Client: The target is a GRAM domain-containing protein from Lachnospiraceae, possibly just one domain of it: MVTGRKDNIILKSQGTIERRSAWQIGHLYLTGNNLYFMQMNKCLFEIGLDRIIKICIIKKTWLLGCKVKQLCIDYHSVKGEQQIYLALAEPEKWVSIIKKTMALKLIERRGYNGAKPESPNDS

The starting binder is this nanobody: EVQLVESGGGLVQPGGSLRLSCVGSGRTLGDYTTGWYRQAPGQEPEFLARIFPDGKAYYADSVKGRFTISRDLAKSTVYLQMDYLKPEDTAVYYCNAYDILIDDSAWGQGTQVTVSS

Structure prediction before any mutation:
Amino acid sequence: MVTGRKDNIILKSQGTIERRSAWQIGHLYLTGNNLYFMQMNKCLFEIGLDRIIKICIIKKTWLLGCKVKQLCIDYHSVKGEQQIYLALAEPEKWVSIIKKTMALKLIERRGYNGAKPESPNDS
Amino acid sequence: EVQLVESGGGLVQPGGSLRLSCVGSGRTLGDYTTGWYRQAPGQEPEFLARIFPDGKAYYADSVKGRFTISRDLAKSTVYLQMDYLKPEDTAVYYCNAYDILIDDSAWGQGTQVTVSS
């Protein structure tokens, strides 16, 4: 992990990002607050979970006719709306865990931590 | 499932202002990312503004400084304040809401804005 990253890692996988002209191999990391992709010691992108617009899985046909599942994320950064494509193992698992992490973050913002509030006097 | 109804459109002179409203029903909008789009005849739909559940707003470059998105969660309403309107702002305006966690989305029926002298 590059310096300055203090959050606990929830999920990590090797993956390949698609750029305009090439694919780059690195590692995708999920924390409680963000999703970031490292190539060696260089962070190629970082996405705040609370700035994700859309997340889905698409299938692309490669030159030899093989279909590859890719994670597609639309998000906002300081540069505006961005879109990335990631080829990695178990993209459905990644979507599920990212959404679970986003849900926990929303619950924490409302002041709930997942505890059931049926007790009358918990103060 | 959330349902959305836009209002506030109409005819306005160049340089004028309008405030669009988008009222949500069926669910509260607090967990939704909400936004505004527009489409003129023969054109592709255009993103205008988006507000995330935490209240942070983003704008398309074409409307920055002229349009302001806001919301009143108690009234389940999202607003688009449009200032310094130009003839090229003429379009049908749509609001959208999307909750990525439950994959619930909706579009309003649209409200016409016409900027003409």

How does it sit?

Consultant: Every structure and binding outcome here is computed, not measured. The binder's CDR2 loop lies against target Arg51, Ile53, His76 and Glu81. CDR3 meets a target strand at Lys54 and Ile55 and a helix at Lys99, Met102 and Ala103. In CDR1, Asp31 forms a salt bridge with target Arg110.

Client: Binder Phe52 rests against target Arg51, Ile53 and His76. Could you help me understand how F52D affects recognition?

Consultant: Predicted recognition suffers greatly, and the mutant has no reliable placement. Aspartate probably cannot replace the ring's broad nonpolar surface, even with target Arg51 nearby.

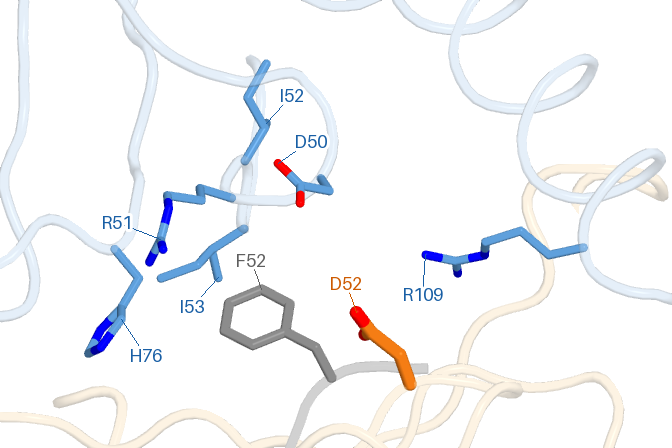
F52D beside target Asp50, Arg51, Ile53 and His76, with the old side chain gray, the new one orange and target residues blue. Only one of the repeated predictions is pictured each time, with dashes for its possible hydrogen bonds; the description keeps to bonds found in a majority of the models.

Client: Binder Arg50 touches target Ile53 and pairs with Glu81, while binder Leu101 covers target Lys99, Met102 and Ala103. Does R50L/L101F improve binding?

Consultant: No, predicted binding is far worse, with no convincing complex. Leucine cannot keep the salt bridge, and phenylalanine may crowd the helix. Either mutation could be responsible.

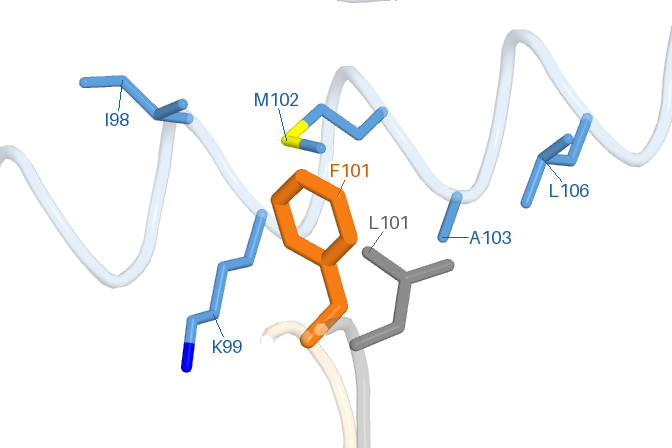
L101F, overlaid on the parent sequence's pose, near target Lys99, Met102, Ala103 and Leu106.

Client: Say we engineer F52P/L101K, replacing the ring by target His76 and the leucine on target Met102. Gain, loss or no real change?

Consultant: A large predicted loss, leaving the binding geometry uncertain. Proline removes the aromatic ring and restricts the backbone, while lysine brings charge to a largely nonpolar contact. Both may contribute.

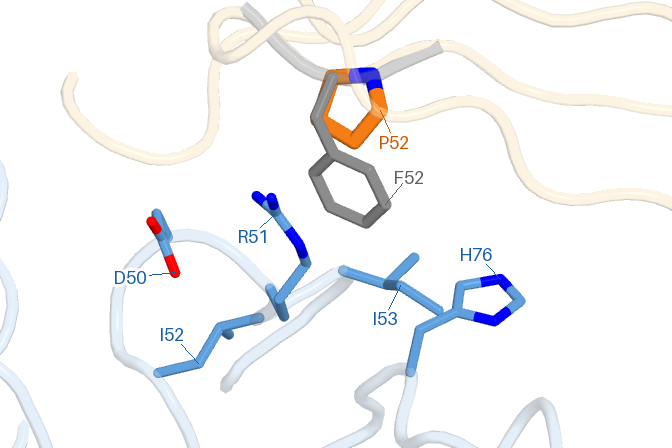
F52P, overlaid on the parent sequence's pose, near target Arg51, Ile53 and His76.

Client: In CDR3, Tyr98 grazes target Ile53. Binder Ile100 contacts target Lys54, Ile55 and Met102, with a backbone hydrogen bond to Lys99. Would Y98S/I100V be preferred over the parent sequence?

Consultant: Yes, it is predicted to bind better, and it becomes the parent sequence. Ser98 still grazes target Ile53. Val100 keeps the hydrogen bond and nestles among target Ile52, Ile53, Ile55 and Met102, while binder framework Phe47 gains contact with target His76. Smaller side chains may let the loop settle into this hydrophobic patch, though neither mutation can be credited alone.

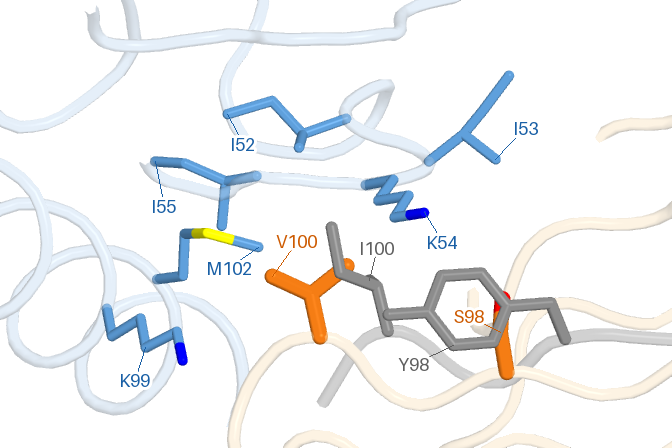
Y98S/I100V with target Ile52, Ile53, Lys54, Ile55, Lys99 and Met102.

Client: Is F52H/L101A bad news for binding? It changes the ring against target Arg51 and His76 and the leucine on the target helix.

Consultant: Yes, predicted binding suffers badly, and no dependable arrangement emerges. Histidine is more polar than phenylalanine and alanine much shorter than leucine, so both patches may lose hydrophobic contact.

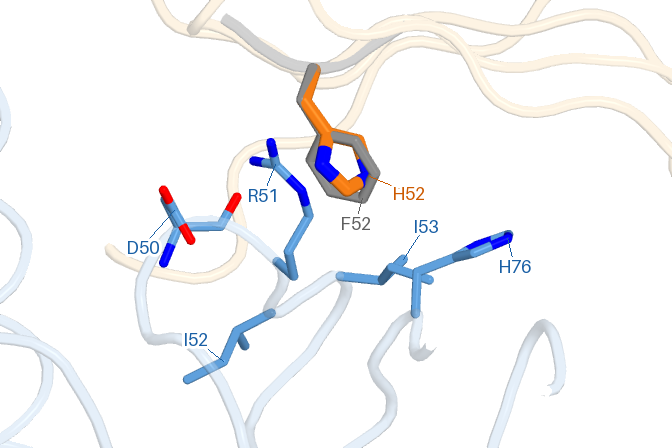
F52H, overlaid on the parent sequence's pose, near target Arg51, Ile53 and His76.

Client: Binder Ser98 only brushes target Ile53. What does S98H do to recognition?

Consultant: Recognition is expected to suffer. His98 brushes the same residue, but binder Phe47 loses target His76, and binder Val100 loses target Ile55. A ring here may disturb how its neighbours sit, which would fit the Phe47 contact also being absent with Tyr98.

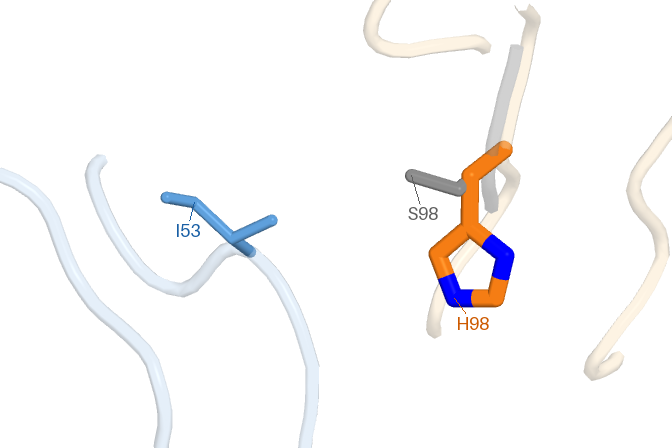
S98H beside target Ile53.

Client: Binder Tyr58 lies against target Arg51 and His76, hydrogen bonding to the arginine, and binder Asp103 pairs with target Lys99. Does Y58F/D103G improve binding?

Consultant: No, it makes predicted binding worse. Phe58 keeps the packing but lacks the hydrogen bond, and Gly103 makes no lasting contact. The lost polar interactions are the likely cost, in unknown proportions.

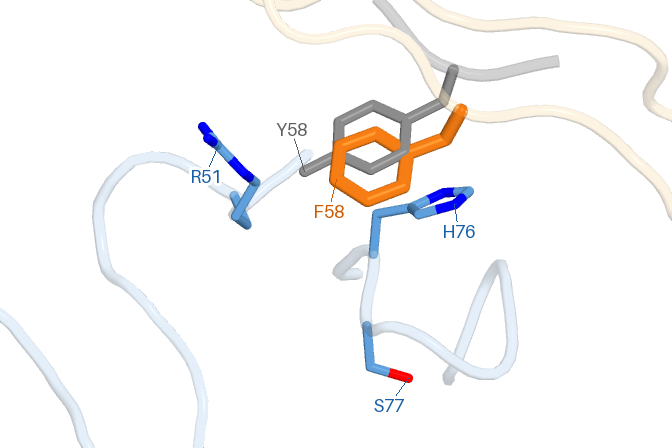
Y58F with target Arg51, His76 and Ser77.

Client: Suppose F52R puts arginine where the binder's ring meets target Arg51, Ile53 and His76. Gain, loss or little change?

Consultant: A heavy predicted loss, with no trustworthy placement. Arginine is large, but its positive charge probably sits poorly between target Arg51 and the nonpolar Ile53.

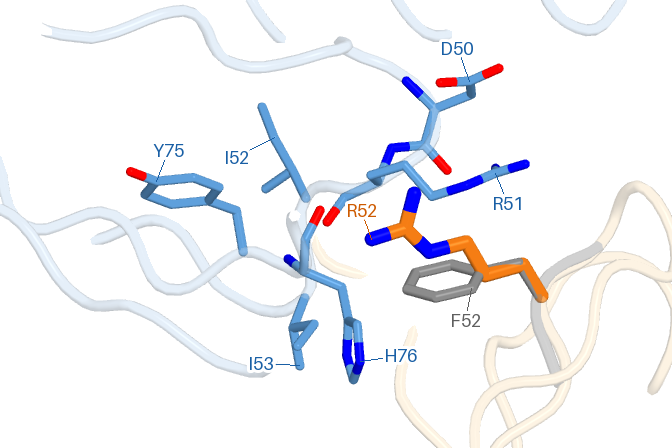
F52R, overlaid on the parent sequence's pose, near target Asp50, Arg51, Ile53 and His76.

Client: Binder Arg50 reaches target Ile53 and Glu81, whereas binder Tyr59 has no consistent contact. Would the R50K/Y59D mutant be preferred?

Consultant: No, the parent sequence is predicted to bind better. Lys50 keeps the salt bridge, but leans on target His76 and Glu81 instead of Ile53. Charge alone may not replace arginine's shape, although Asp59 could also be doing indirect harm.

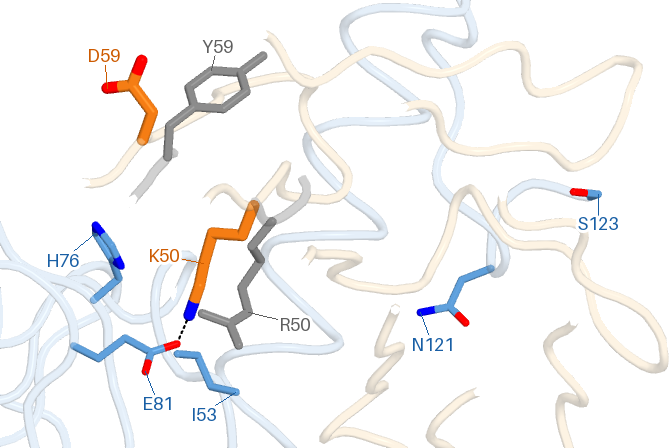
R50K/Y59D with target Ile53, His76 and Glu81.

Client: Binder Asp54 forms a salt bridge with target Arg51 but sits near the like charge of target Asp50. Frankly, is D54N bad news?

Consultant: Yes, computed binding falls sharply, and the mutant cannot be placed with confidence. Asparagine is similar in size but neutral, which suggests the attraction to target Arg51 outweighs any repulsion from Asp50.

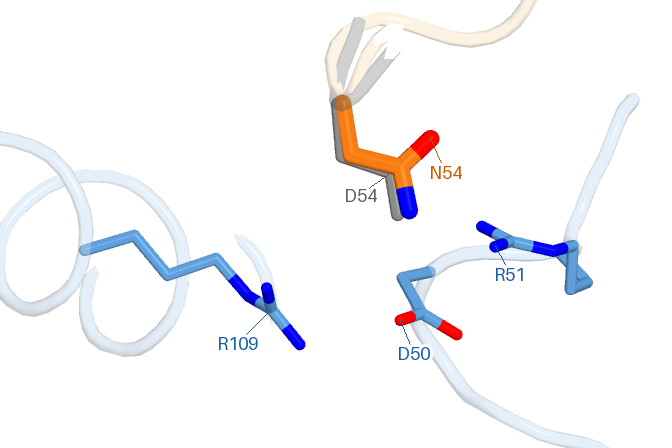
D54N, overlaid on the parent sequence's pose, near target Asp50, Arg51 and Arg109.

Client: Y58K/L101W replaces the tyrosine on target Arg51 and His76 and the leucine on target Lys99, Met102 and Ala103. Would it beat the parent sequence?

Consultant: No, the predictions favor the parent sequence by a wide margin, and the mutant's contacts are unresolved. Lysine may repel target Arg51, and tryptophan may be too bulky for the helix surface.

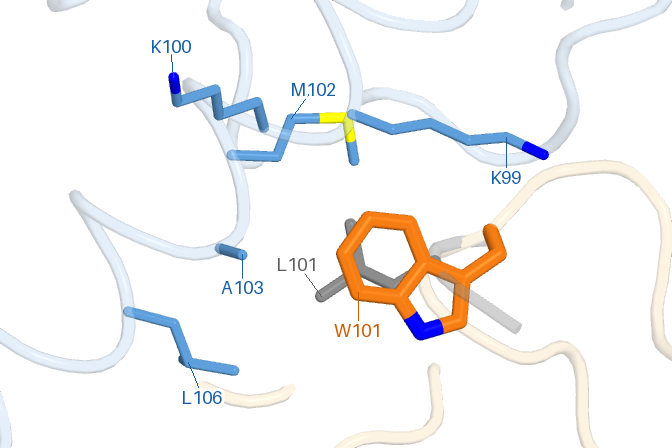
L101W, overlaid on the parent sequence's pose, near target Lys99, Met102, Ala103 and Leu106.

Client: I wonder how F52T affects recognition, given that ring's contacts with target Arg51, Ile53 and His76.

Consultant: Modelled recognition suffers severely, without a credible complex. Threonine is uncharged, so unwanted charge cannot be the whole story at this position. It is probably too small and polar to span those residues.

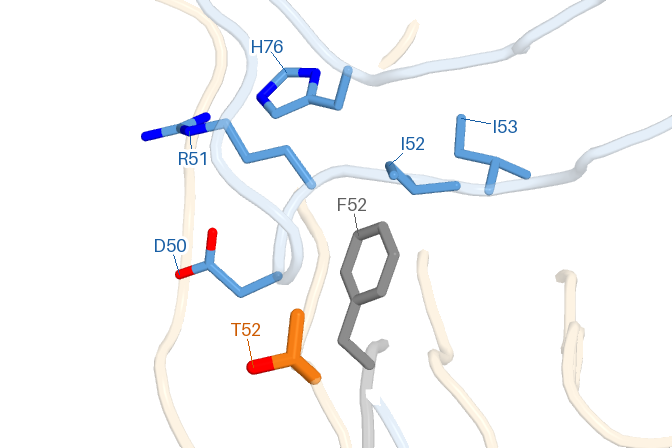
F52T with target Arg51, Ile53 and His76.

Client: The binder's Pro53, in CDR2, makes no persistent contact with the target. Does P53I improve binding?

Consultant: Yes, predicted binding improves, and P53I joins Y98S/I100V in the parent sequence. The new isoleucine only skims target Leu106, but the binder shifts. Its Thr33 now meets target Ile53, and its Tyr37 and Phe47 meet target Glu81. Phe47 leaves target His76, and binder Val100 loses its backbone hydrogen bond to target Lys99. The benefit may come more from this repositioning than from isoleucine's own contact.

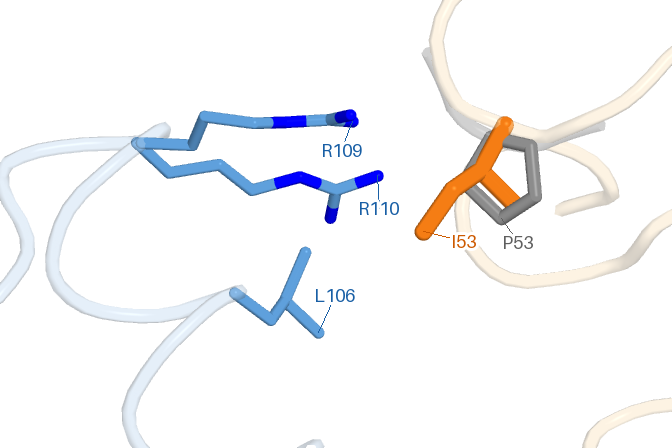
P53I with target Leu106, Arg109 and Arg110.

Client: Say I53Q replaces that binder isoleucine skimming target Leu106. Gain, loss or neither?

Consultant: A large predicted loss. Gln53 finds no stable partner and the binder moves, separating its Tyr37 from target Glu81 and its Ser98 from target Ile53. A nonpolar residue may help hold the orientation, but so light a contact hardly explains the size of the drop.

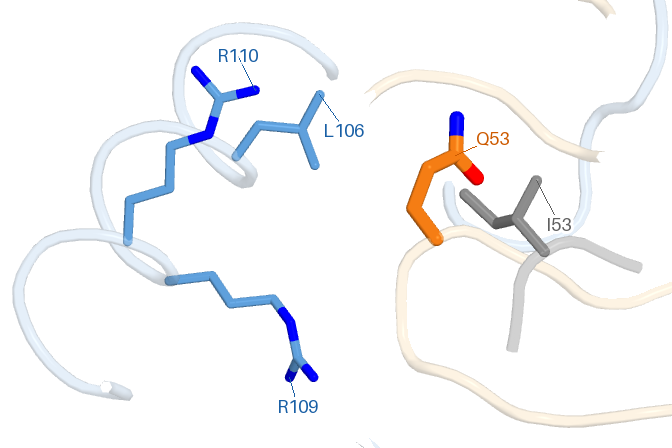
I53Q with target Leu106, Arg109 and Arg110.

Client: Binder Tyr58 hydrogen bonds to target Arg51 and rests on it and His76. Is Y58A bad news for binding?

Consultant: Yes, predicted binding is far weaker. Ala58 touches only target His76, and the binder shifts. Its Phe47 regains target His76 and its Val100 the hydrogen bond to target Lys99, but its Thr33 and Phe52 lose target Ile53, and its Tyr37 loses target Glu81. Tyrosine's hold on target Arg51 seems to position the surrounding interface.

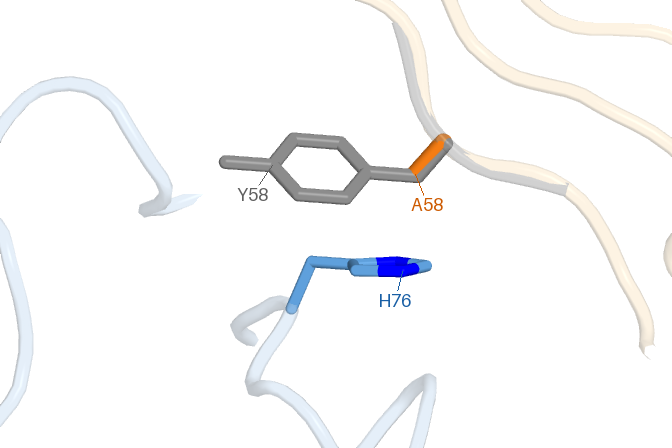
Y58A beside target His76, with the earlier binder overlaid on the mutant's pose.

Client: Binder Phe52 and Lys56 both touch target Arg51, and the ring also meets target Ile53 and His76. Would F52H/K56Y be preferred for engaging the target?

Consultant: No, the parent sequence is expected to bind far better, and the mutant has no well-defined position. Histidine is a plausible cause, given the other replacements of Phe52, but Tyr56 may contribute too.

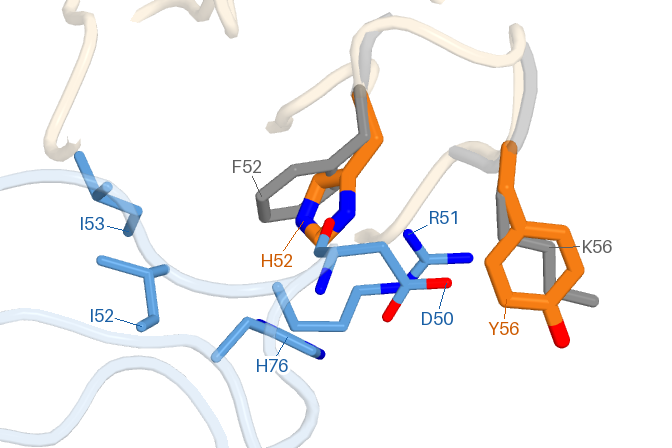
F52H/K56Y, overlaid on the parent sequence's pose, near target Arg51, Ile53 and His76.

Client: Which design comes out best overall?

Consultant: The one carrying P53I/Y98S/I100V, which has a confidently modelled interface and is predicted to bind far better than the start: EVQLVESGGGLVQPGGSLRLSCVGSGRTLGDYTTGWYRQAPGQEPEFLARIFIDGKAYYADSVKGRFTISRDLAKSTVYLQMDYLKPEDTAVYYCNASDVLIDDSAWGQGTQVTVSS

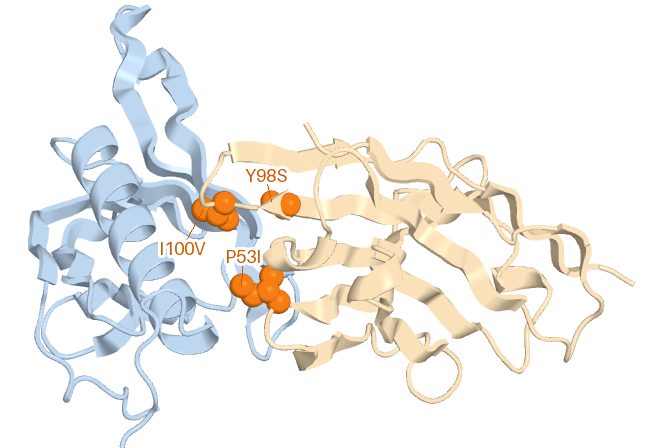
The whole final complex, with the target pale blue, the binder pale orange and the P53I/Y98S/I100V side chains as orange spheres.

Client: So what does this target want from a binder?

Consultant: Around target Arg51 and His76, the predictions favor a nonpolar aromatic ring at binder position 52, a negative charge at 54 and a hydrogen-bonding tyrosine at 58. Single mutations support keeping all three. They also favor isoleucine over proline or glutamine at binder position 53, and a small serine over histidine at 98.

Support is less direct where mutations come in pairs. There the predictions favor a compact hydrophobic Val100 against the target's isoleucines and Met102, a medium-sized Leu101 on the target helix, and salt bridges from binder Arg50 to target Glu81 and from binder Asp103 to target Lys99. Binder Asp31 still pairs with target Arg110, though no mutant tests it.

On the binder, the predictions argue against making Phe52 smaller, polar or charged, neutralizing Asp54, or removing the ring of Tyr58. More tentatively, they discourage giving up the other salt bridges or putting a bulky, tiny or charged side chain at 101.